Reshaping a minibinder against a GrpB family protein

A histidine on a strand, beside a helix that mixes greasy side chains with glutamates, marks the binding site on the target, a GrpB family protein from Salinicoccus. The binder is a helical miniprotein of 77 residues. Every structure and every verdict on binding here comes from computation, and none from experiment.

Target sequence: MNTTTIYEKASECYIQASLEILNHFKTSVKEIHHVGSTSIPKMDLPGAVDVLLLMKYEENINMLANGIIQEGYDKVSGLPTDYIEEVVLRDTLEDFEVNFILMHHESERKDEILYCRDCLNENDRFIEQFRKIKEAYLDQKLDQKRYELKKAELYSTIMEQQGDMGIV

Starting binder: MARRLSPEERRELEREERRRRIFRTVVRSAEKRGIDVSPELKEEIEELLASKSEDLTTSSDDMLEFLLEAEDILQRR

In silico complex, binder last:
Amino acid sequence: MNTTTIYEKASECYIQASLEILNHFKTSVKEIHHVGSTSIPKMDLPGAVDVLLLMKYEENINMLANGIIQEGYDKVSGLPTDYIEEVVLRDTLEDFEVNFILMHHESERKDEILYCRDCLNENDRFIEQFRKIKEAYLDQKLDQKRYELKKAELYSTIMEQQGDMGIV
Amino acid sequence: MARRLSPEERRELEREERRRRIFRTVVRSAEKRGIDVSPELKEEIEELLASKSEDLTTSSDDMLEFLLEAEDILQRR
């Protein structure tokens, strides 16, 4: 008998992680999304559960994040970004590393992340590119910093295709 | 005699499966926290799920509303 796929397990972890973090943040959250490779059914590769939290008020983000560190969440250095410094909280849940990525709901970076996730769900060529990057990271050919930069590069490529399709 | 599901029927089956997975996860999470999830609370959670858009995994507004409202239901009695 086959067991649940990695995607299905990650989706369950996402829901559970979301319930836990919303208990702390309550109505301070405007949107919540499962992002990253485990949010894409066709990827079905081991990876973290990335939870994107779009917050109502930018000025409260650090206070809210710092307020729950005593509850067992680790604050992690943000990704390199041109906009607002991202706050990443890390936990372990159901054998998954869970990353809560906090940013203001008007951040332009959220648009890149969400559009790219949706495009990946519709385009096998982009899935294969993401898969190659992920496999290199899993095979230790990329460290975490280079892995994140390669992901950001892929997201930029996807965003550029949207503009190019508009010209053609 | 044997009949393949249409693309629309297959999508509906997948949506129903996702709803059931969400329901199970919410109930299990509550039980891990020591909340006794009665049949009445389960019915309320199911009705809440049914009231949201067809696919919670693609609607952040519906997912957030569901999770917040589900927590409100579970915290009452």

In the starting model, the binder's first helix runs along the target helix bearing E8, E12, I15 and L19. Its third helix sets L64, L67 and L68 around target L22, and a binder loop reaches the histidine, H33. Each design adds substitutions to the reference, meaning the best binder so far, and is compared with it.

Design 1. With T to L at position 25 and S to V at position 60, the modelled interaction gets much weaker. In the reference, binder T25 rests against target E12, I15 and Q16, while loop residue S60 hydrogen bonds to target H33 and the backbone of I32. Both substitutions remove a hydroxyl, and valine's side chain cannot make those bonds. The variant has no reliable pose, so either change could be responsible.

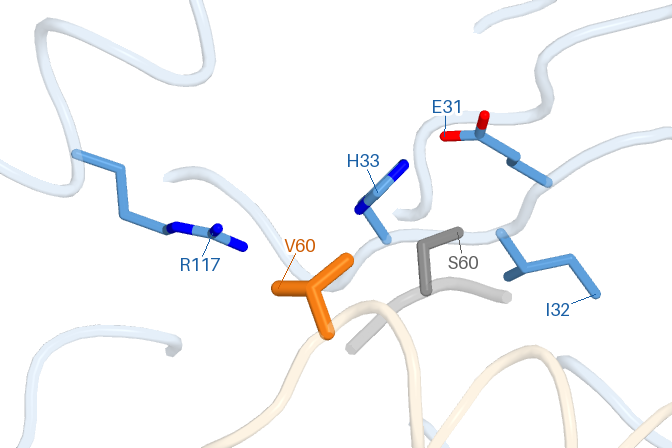
S to V at position 60 near target E31, I32, H33 and R117, with the old side chain in gray, the new one in orange and target residues in blue. Dashes in these pictures mark polar contacts in a single prediction; the text follows the consensus of the predictions, so the two can differ.

Design 2. Changing K to E at position 32 and M to L at position 63 leaves the modelled interaction about level. On the binder's first helix, E32 trades lysine's salt bridge with target E94 for a hydrogen bond to Q16, and sits near E94's like charge. On the third helix, L63 meets target Y14, which methionine only grazed. Binder R21 also loses its salt bridge to target E8. Gains and losses may cancel, and the reference stays.

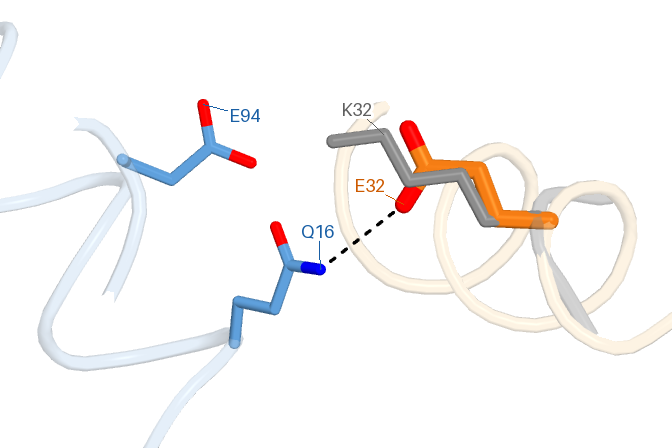
K to E at position 32, with target Q16 and E94.

Design 3. K to I at position 52, together with M to F at position 63, makes no real difference in silico. Binder position 52 lies in a loop and has no lasting target contact with either side chain. The ring of F63 settles against target Y14 and I15, but binder S60 loses its bond to the backbone of target I32. Extra packing brings no net gain here, and neither substitution is kept.

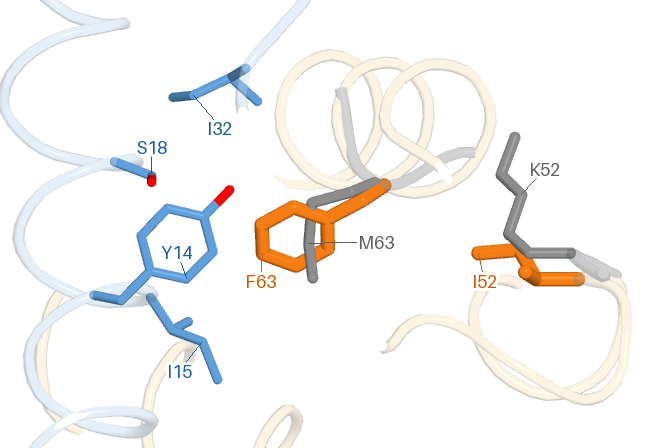
M to F at position 63 and K to I at position 52, with target Y14, I15, S18 and I32.

Design 4. The pairing of R to K at position 21 and L to G at position 68 underperforms badly in silico. Binder R21 lies against target E8 and E12, forming a salt bridge with E8, and binder L68 covers target L22 and K26. The variant cannot be placed with confidence. Lysine preserves the charge, whereas glycine removes a whole side chain and tends to loosen helices, making it the likelier culprit.

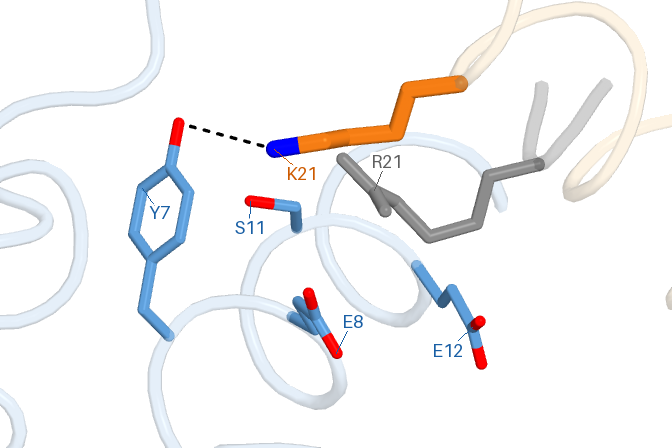
R to K at position 21, with target Y7, E8, S11 and E12.

Design 5. After E to K at position 17 and L to E at position 67, the modelled interaction weakens sharply. Binder E17 sits near the like charge of target E8, so lysine looks sensible on paper. Binder L67, however, lies against target L19 and L22, where a carboxylate would be costly to bury. That cost may dominate, though no dependable pose emerges to show it.

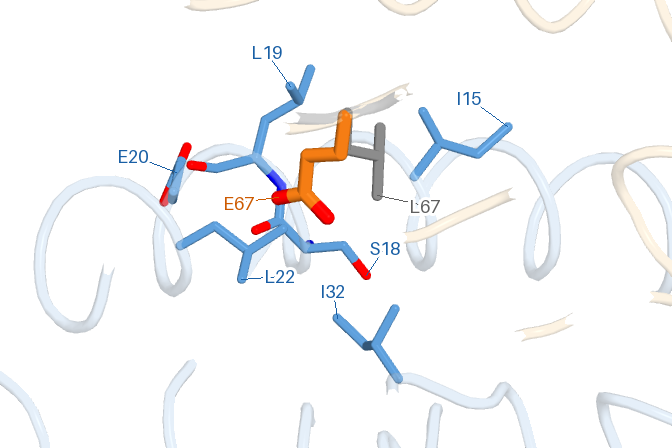
L to E at position 67, overlaid on the earlier pose, with target I15, L19, L22 and I32.

Design 6. Combining R to Y at position 21 with K to E at position 32 makes the modelled interaction weaker. The substitutions remove the positive charges that pair with target E8 and E94, and the pose becomes uncertain. Because binder E32 is tolerated in design 2, suspicion falls on the tyrosine, or on losing both charges at once.

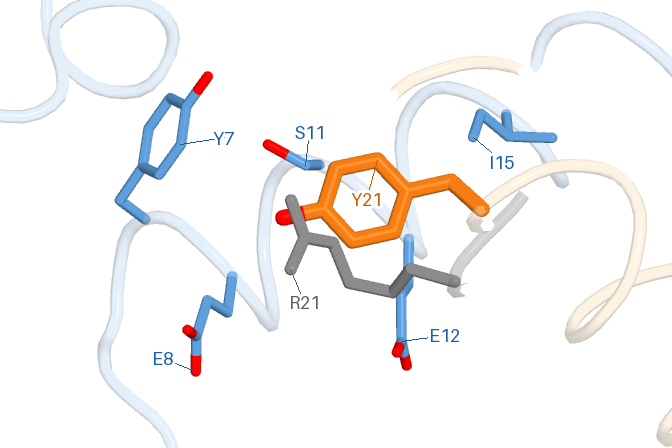
R to Y at position 21, with target Y7, E8, E12 and I15.

Design 7. This design carries S to Q at position 29, L to N at position 67 and L to I at position 68, and it underperforms by a wide margin in silico. Binder S29 only brushes target Q16 and L19, while the two leucines enclose target L22. Polar asparagine and isoleucine, which branches near the backbone, plausibly spoil that fit. With three changes and no trustworthy pose, the blame cannot be divided.

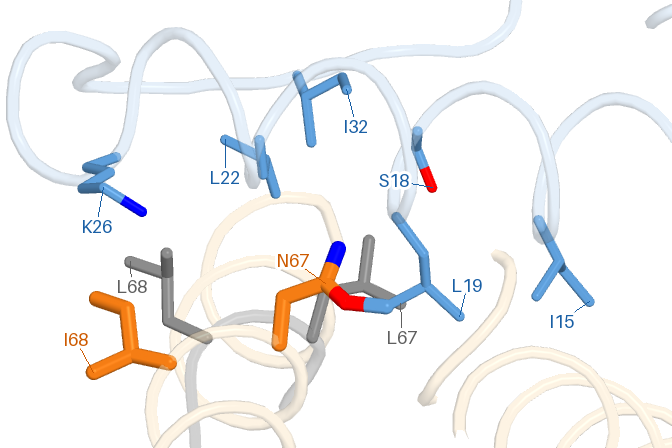
L to N at position 67 and L to I at position 68, with target L19, L22, K26 and I32.

Design 8. With I to L at position 22, L to V at position 67 and L to F at position 68, the binder underperforms in silico. In the reference, binder I22 touches target I15, and the two leucines span target L19, L22 and K26. Every replacement is hydrophobic, yet no convincing pose results. Shape may matter as well as greasiness, since valine is shorter than leucine and phenylalanine bulkier.

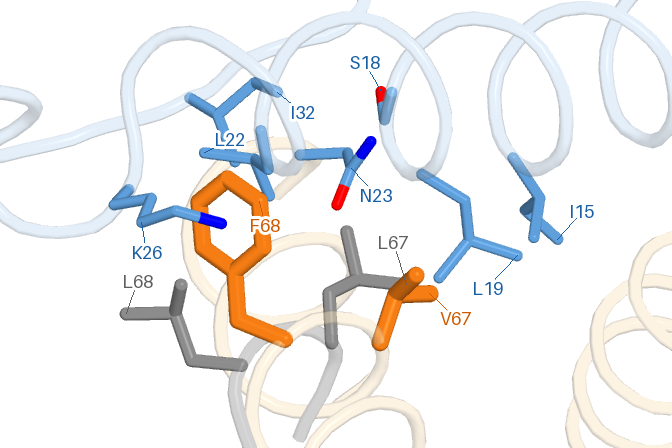
L to V at position 67 and L to F at position 68, overlaid on the earlier pose, with target L19, L22, N23 and K26.

Design 9. R to K at position 21 and S to A at position 29 leave the modelled interaction essentially unchanged. Binder K21 keeps the salt bridge to target E8, though not arginine's packing, and A29 rests on target Q16. Lysine's acceptability here points to the glycine as the main problem in design 4. The reference is retained.

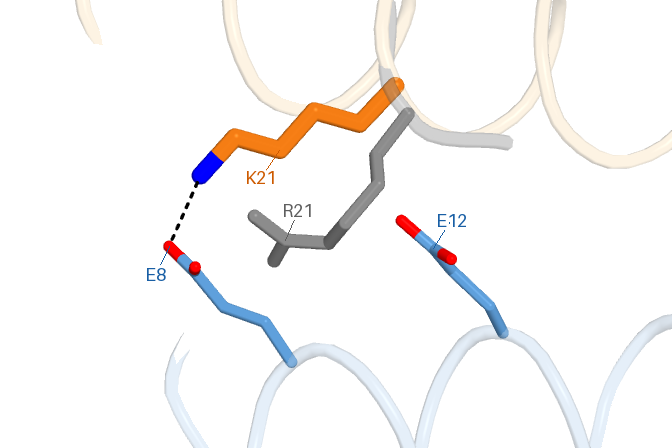
R to K at position 21, with target E8 and E12.

Design 10. The modelled interaction under S to G at position 29, K to L at position 32 and L to V at position 67 gets weaker. Glycine may destabilize the binder's first helix, leucine cannot form a salt bridge with target E94, and valine has less reach toward target L19 and L22. The pose is too uncertain to separate these effects, but every design replacing binder L67 has so far lost ground.

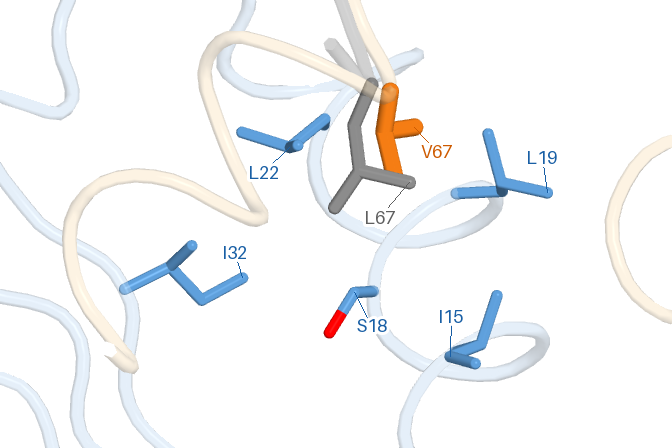
L to V at position 67, overlaid on the earlier pose, with target I15, L19, L22 and I32.

Design 11. Introducing V to A at position 26, L to V at position 64 and L to Y at position 68 gives a binder that underperforms in silico. Binder V26 normally touches target L19, and L64 nestles among target L22, V29, K30 and I32. Shrinking both could leave gaps, while tyrosine may be too large for leucine's place beside target L22 and K26. These remain guesses, as the variant finds no reliable placement.

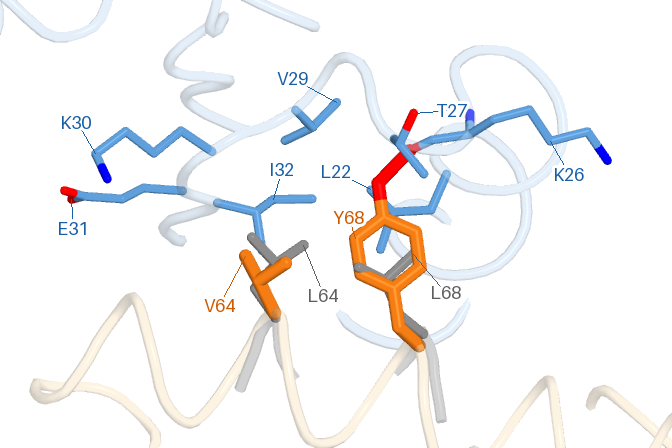
L to V at position 64 and L to Y at position 68, with target L22, K26, V29, K30 and I32.

Design 12. With T to P at position 58, M to F at position 63 and E to N at position 71, the modelled interaction gets much stronger. In the binder's loop, T58 has no steady partner, but P58 joins F63 against target Y14 and I15. Proline may also stiffen the loop. On the third helix, E71 only skims target L19 and N23, whereas N71 donates a hydrogen bond to the L19 backbone and lies against N23. Binder S29 and Q75 gain hydrogen bonds to target E20 and N23, respectively, while the first helix loses some contact with target E8, E12 and I15. F63 brings no net gain in design 3, so the other substitutions or the combination probably matter. All three carry forward into the new reference.

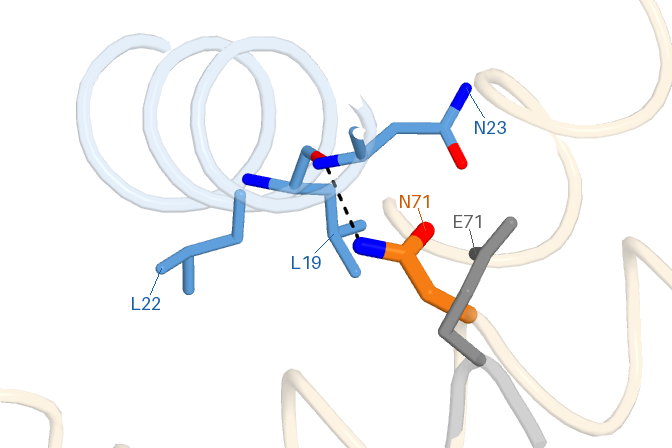
E to N at position 71, with target L19, L22 and N23.

Design 13. Adding S to L at position 59 and L to F at position 64, this design outperforms the reference in silico. Binder L59 reaches target P41, where serine has no stable contact. F64 shifts from leucine's place near target L22 and V29 to lie along the strand residues E31, I32 and H33, a surface that may suit a flat ring. Binder K32 now pairs with target E20, R33 bonds to the backbone of target L19, and S29 trades its bond to E20 for packing on L19. Binder P58 and L67 let go of target I15 and L22, respectively. The two substitutions share the credit, and both enter the reference.

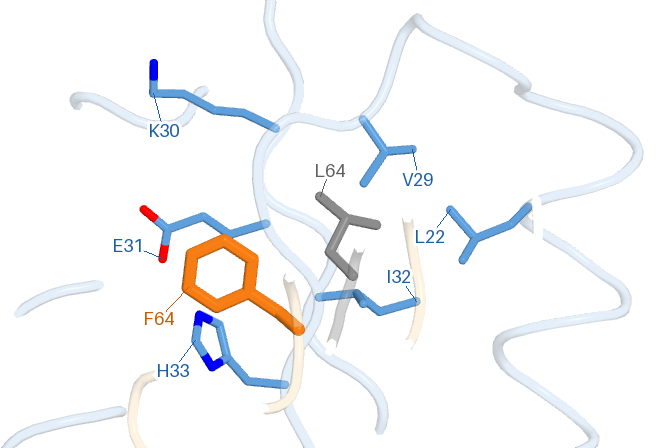
L to F at position 64, with target L22, V29, E31, I32 and H33.

Design 14. When P to R at position 58 accompanies L to T at position 68, the modelled interaction becomes far weaker. Binder R58 hydrogen bonds to target N121 and the backbone of S39, replacing proline's packing on Y14. The smaller, polar T68 no longer holds target L22. Binder L59 leaves target P41, F64 leaves H33, and K32 switches from E20 to E94. The new bonds, and a regained contact between binder I22 and target I15, apparently cannot repay the lost packing. The reference stands.

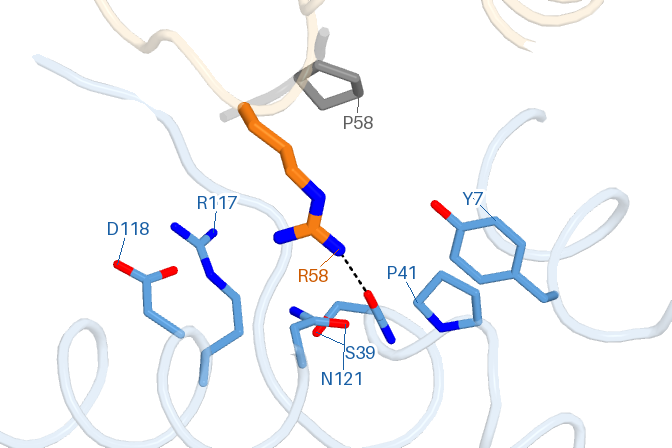
P to R at position 58, with the old binder overlaid on the new pose, near target Y7, S39, P41 and N121.

Design 15. The set of R to I at position 28, F to I at position 63 and F to L at position 64 underperforms heavily in silico. The binder adopts a different pose. I63 only grazes target L22, V29 and K30, having left Y14 and I15, and L64 has no steady contact at all. Neither does I28, though arginine there only brushes target Q16. Losing both rings is the likelier cause, even though leucine serves at position 64 in the starting binder.

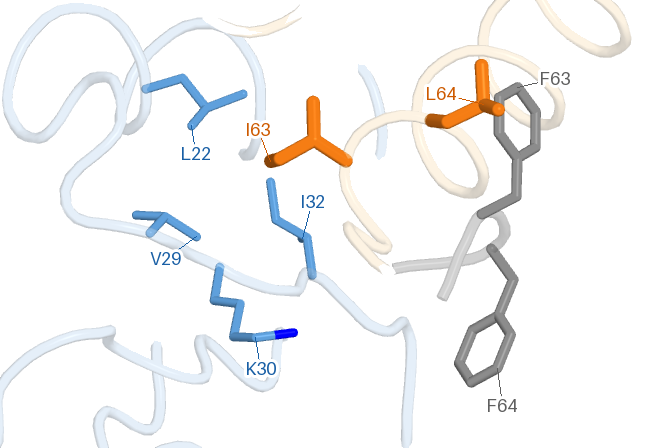
F to I at position 63 and F to L at position 64, with the old binder overlaid on the new pose, near target L22, V29, K30 and I32.

The best binder overall is design 13, with P58, L59, F63, F64 and N71. It far outperforms the starting binder in silico, and its interface is predicted with confidence.

Final binder: MARRLSPEERRELEREERRRRIFRTVVRSAEKRGIDVSPELKEEIEELLASKSEDLTPLSDDFFEFLLEANDILQRR

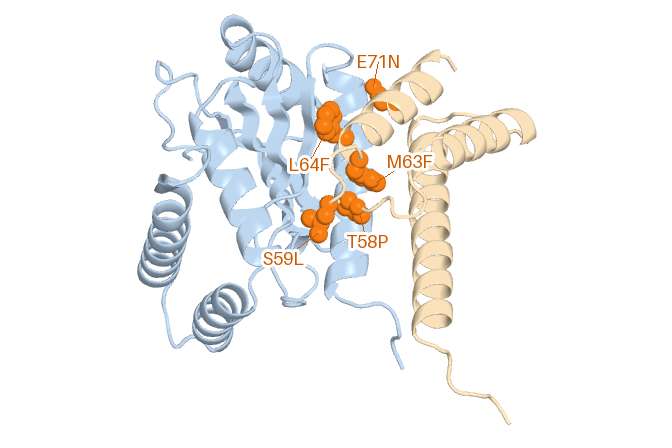
The final complex, with the target in pale blue, the binder in pale orange and side chains that differ from the start as orange spheres.

The predictions favor broad hydrophobic coverage of this target. Binder P58 and F63 cover target Y14, with F63 also on I15. Binder L59 reaches target P41, and the ring of F64 lies along E31, I32 and H33. Leucine is favored at binder position 67, against target Y14, L19 and I32, and at position 68, against L22. On the first helix, binder T25, V26 and S29 cover target I15, Q16 and L19.

Around this core, the models favor positive side chains facing the target's glutamates: in the final complex, binder R21 pairs with E8 and E12, and K32 with E20. Hydrogen bond donors at binder positions 33, 71 and 75 engage target N23 and the nearby backbone. The predictions argue against replacing the leucines at 67 and 68, whether with polar or differently shaped hydrophobic residues, against giving up both phenylalanines, and against trading core packing for peripheral hydrogen bonds. Since every design changes several residues, these preferences are firmer for the combination than for any single position.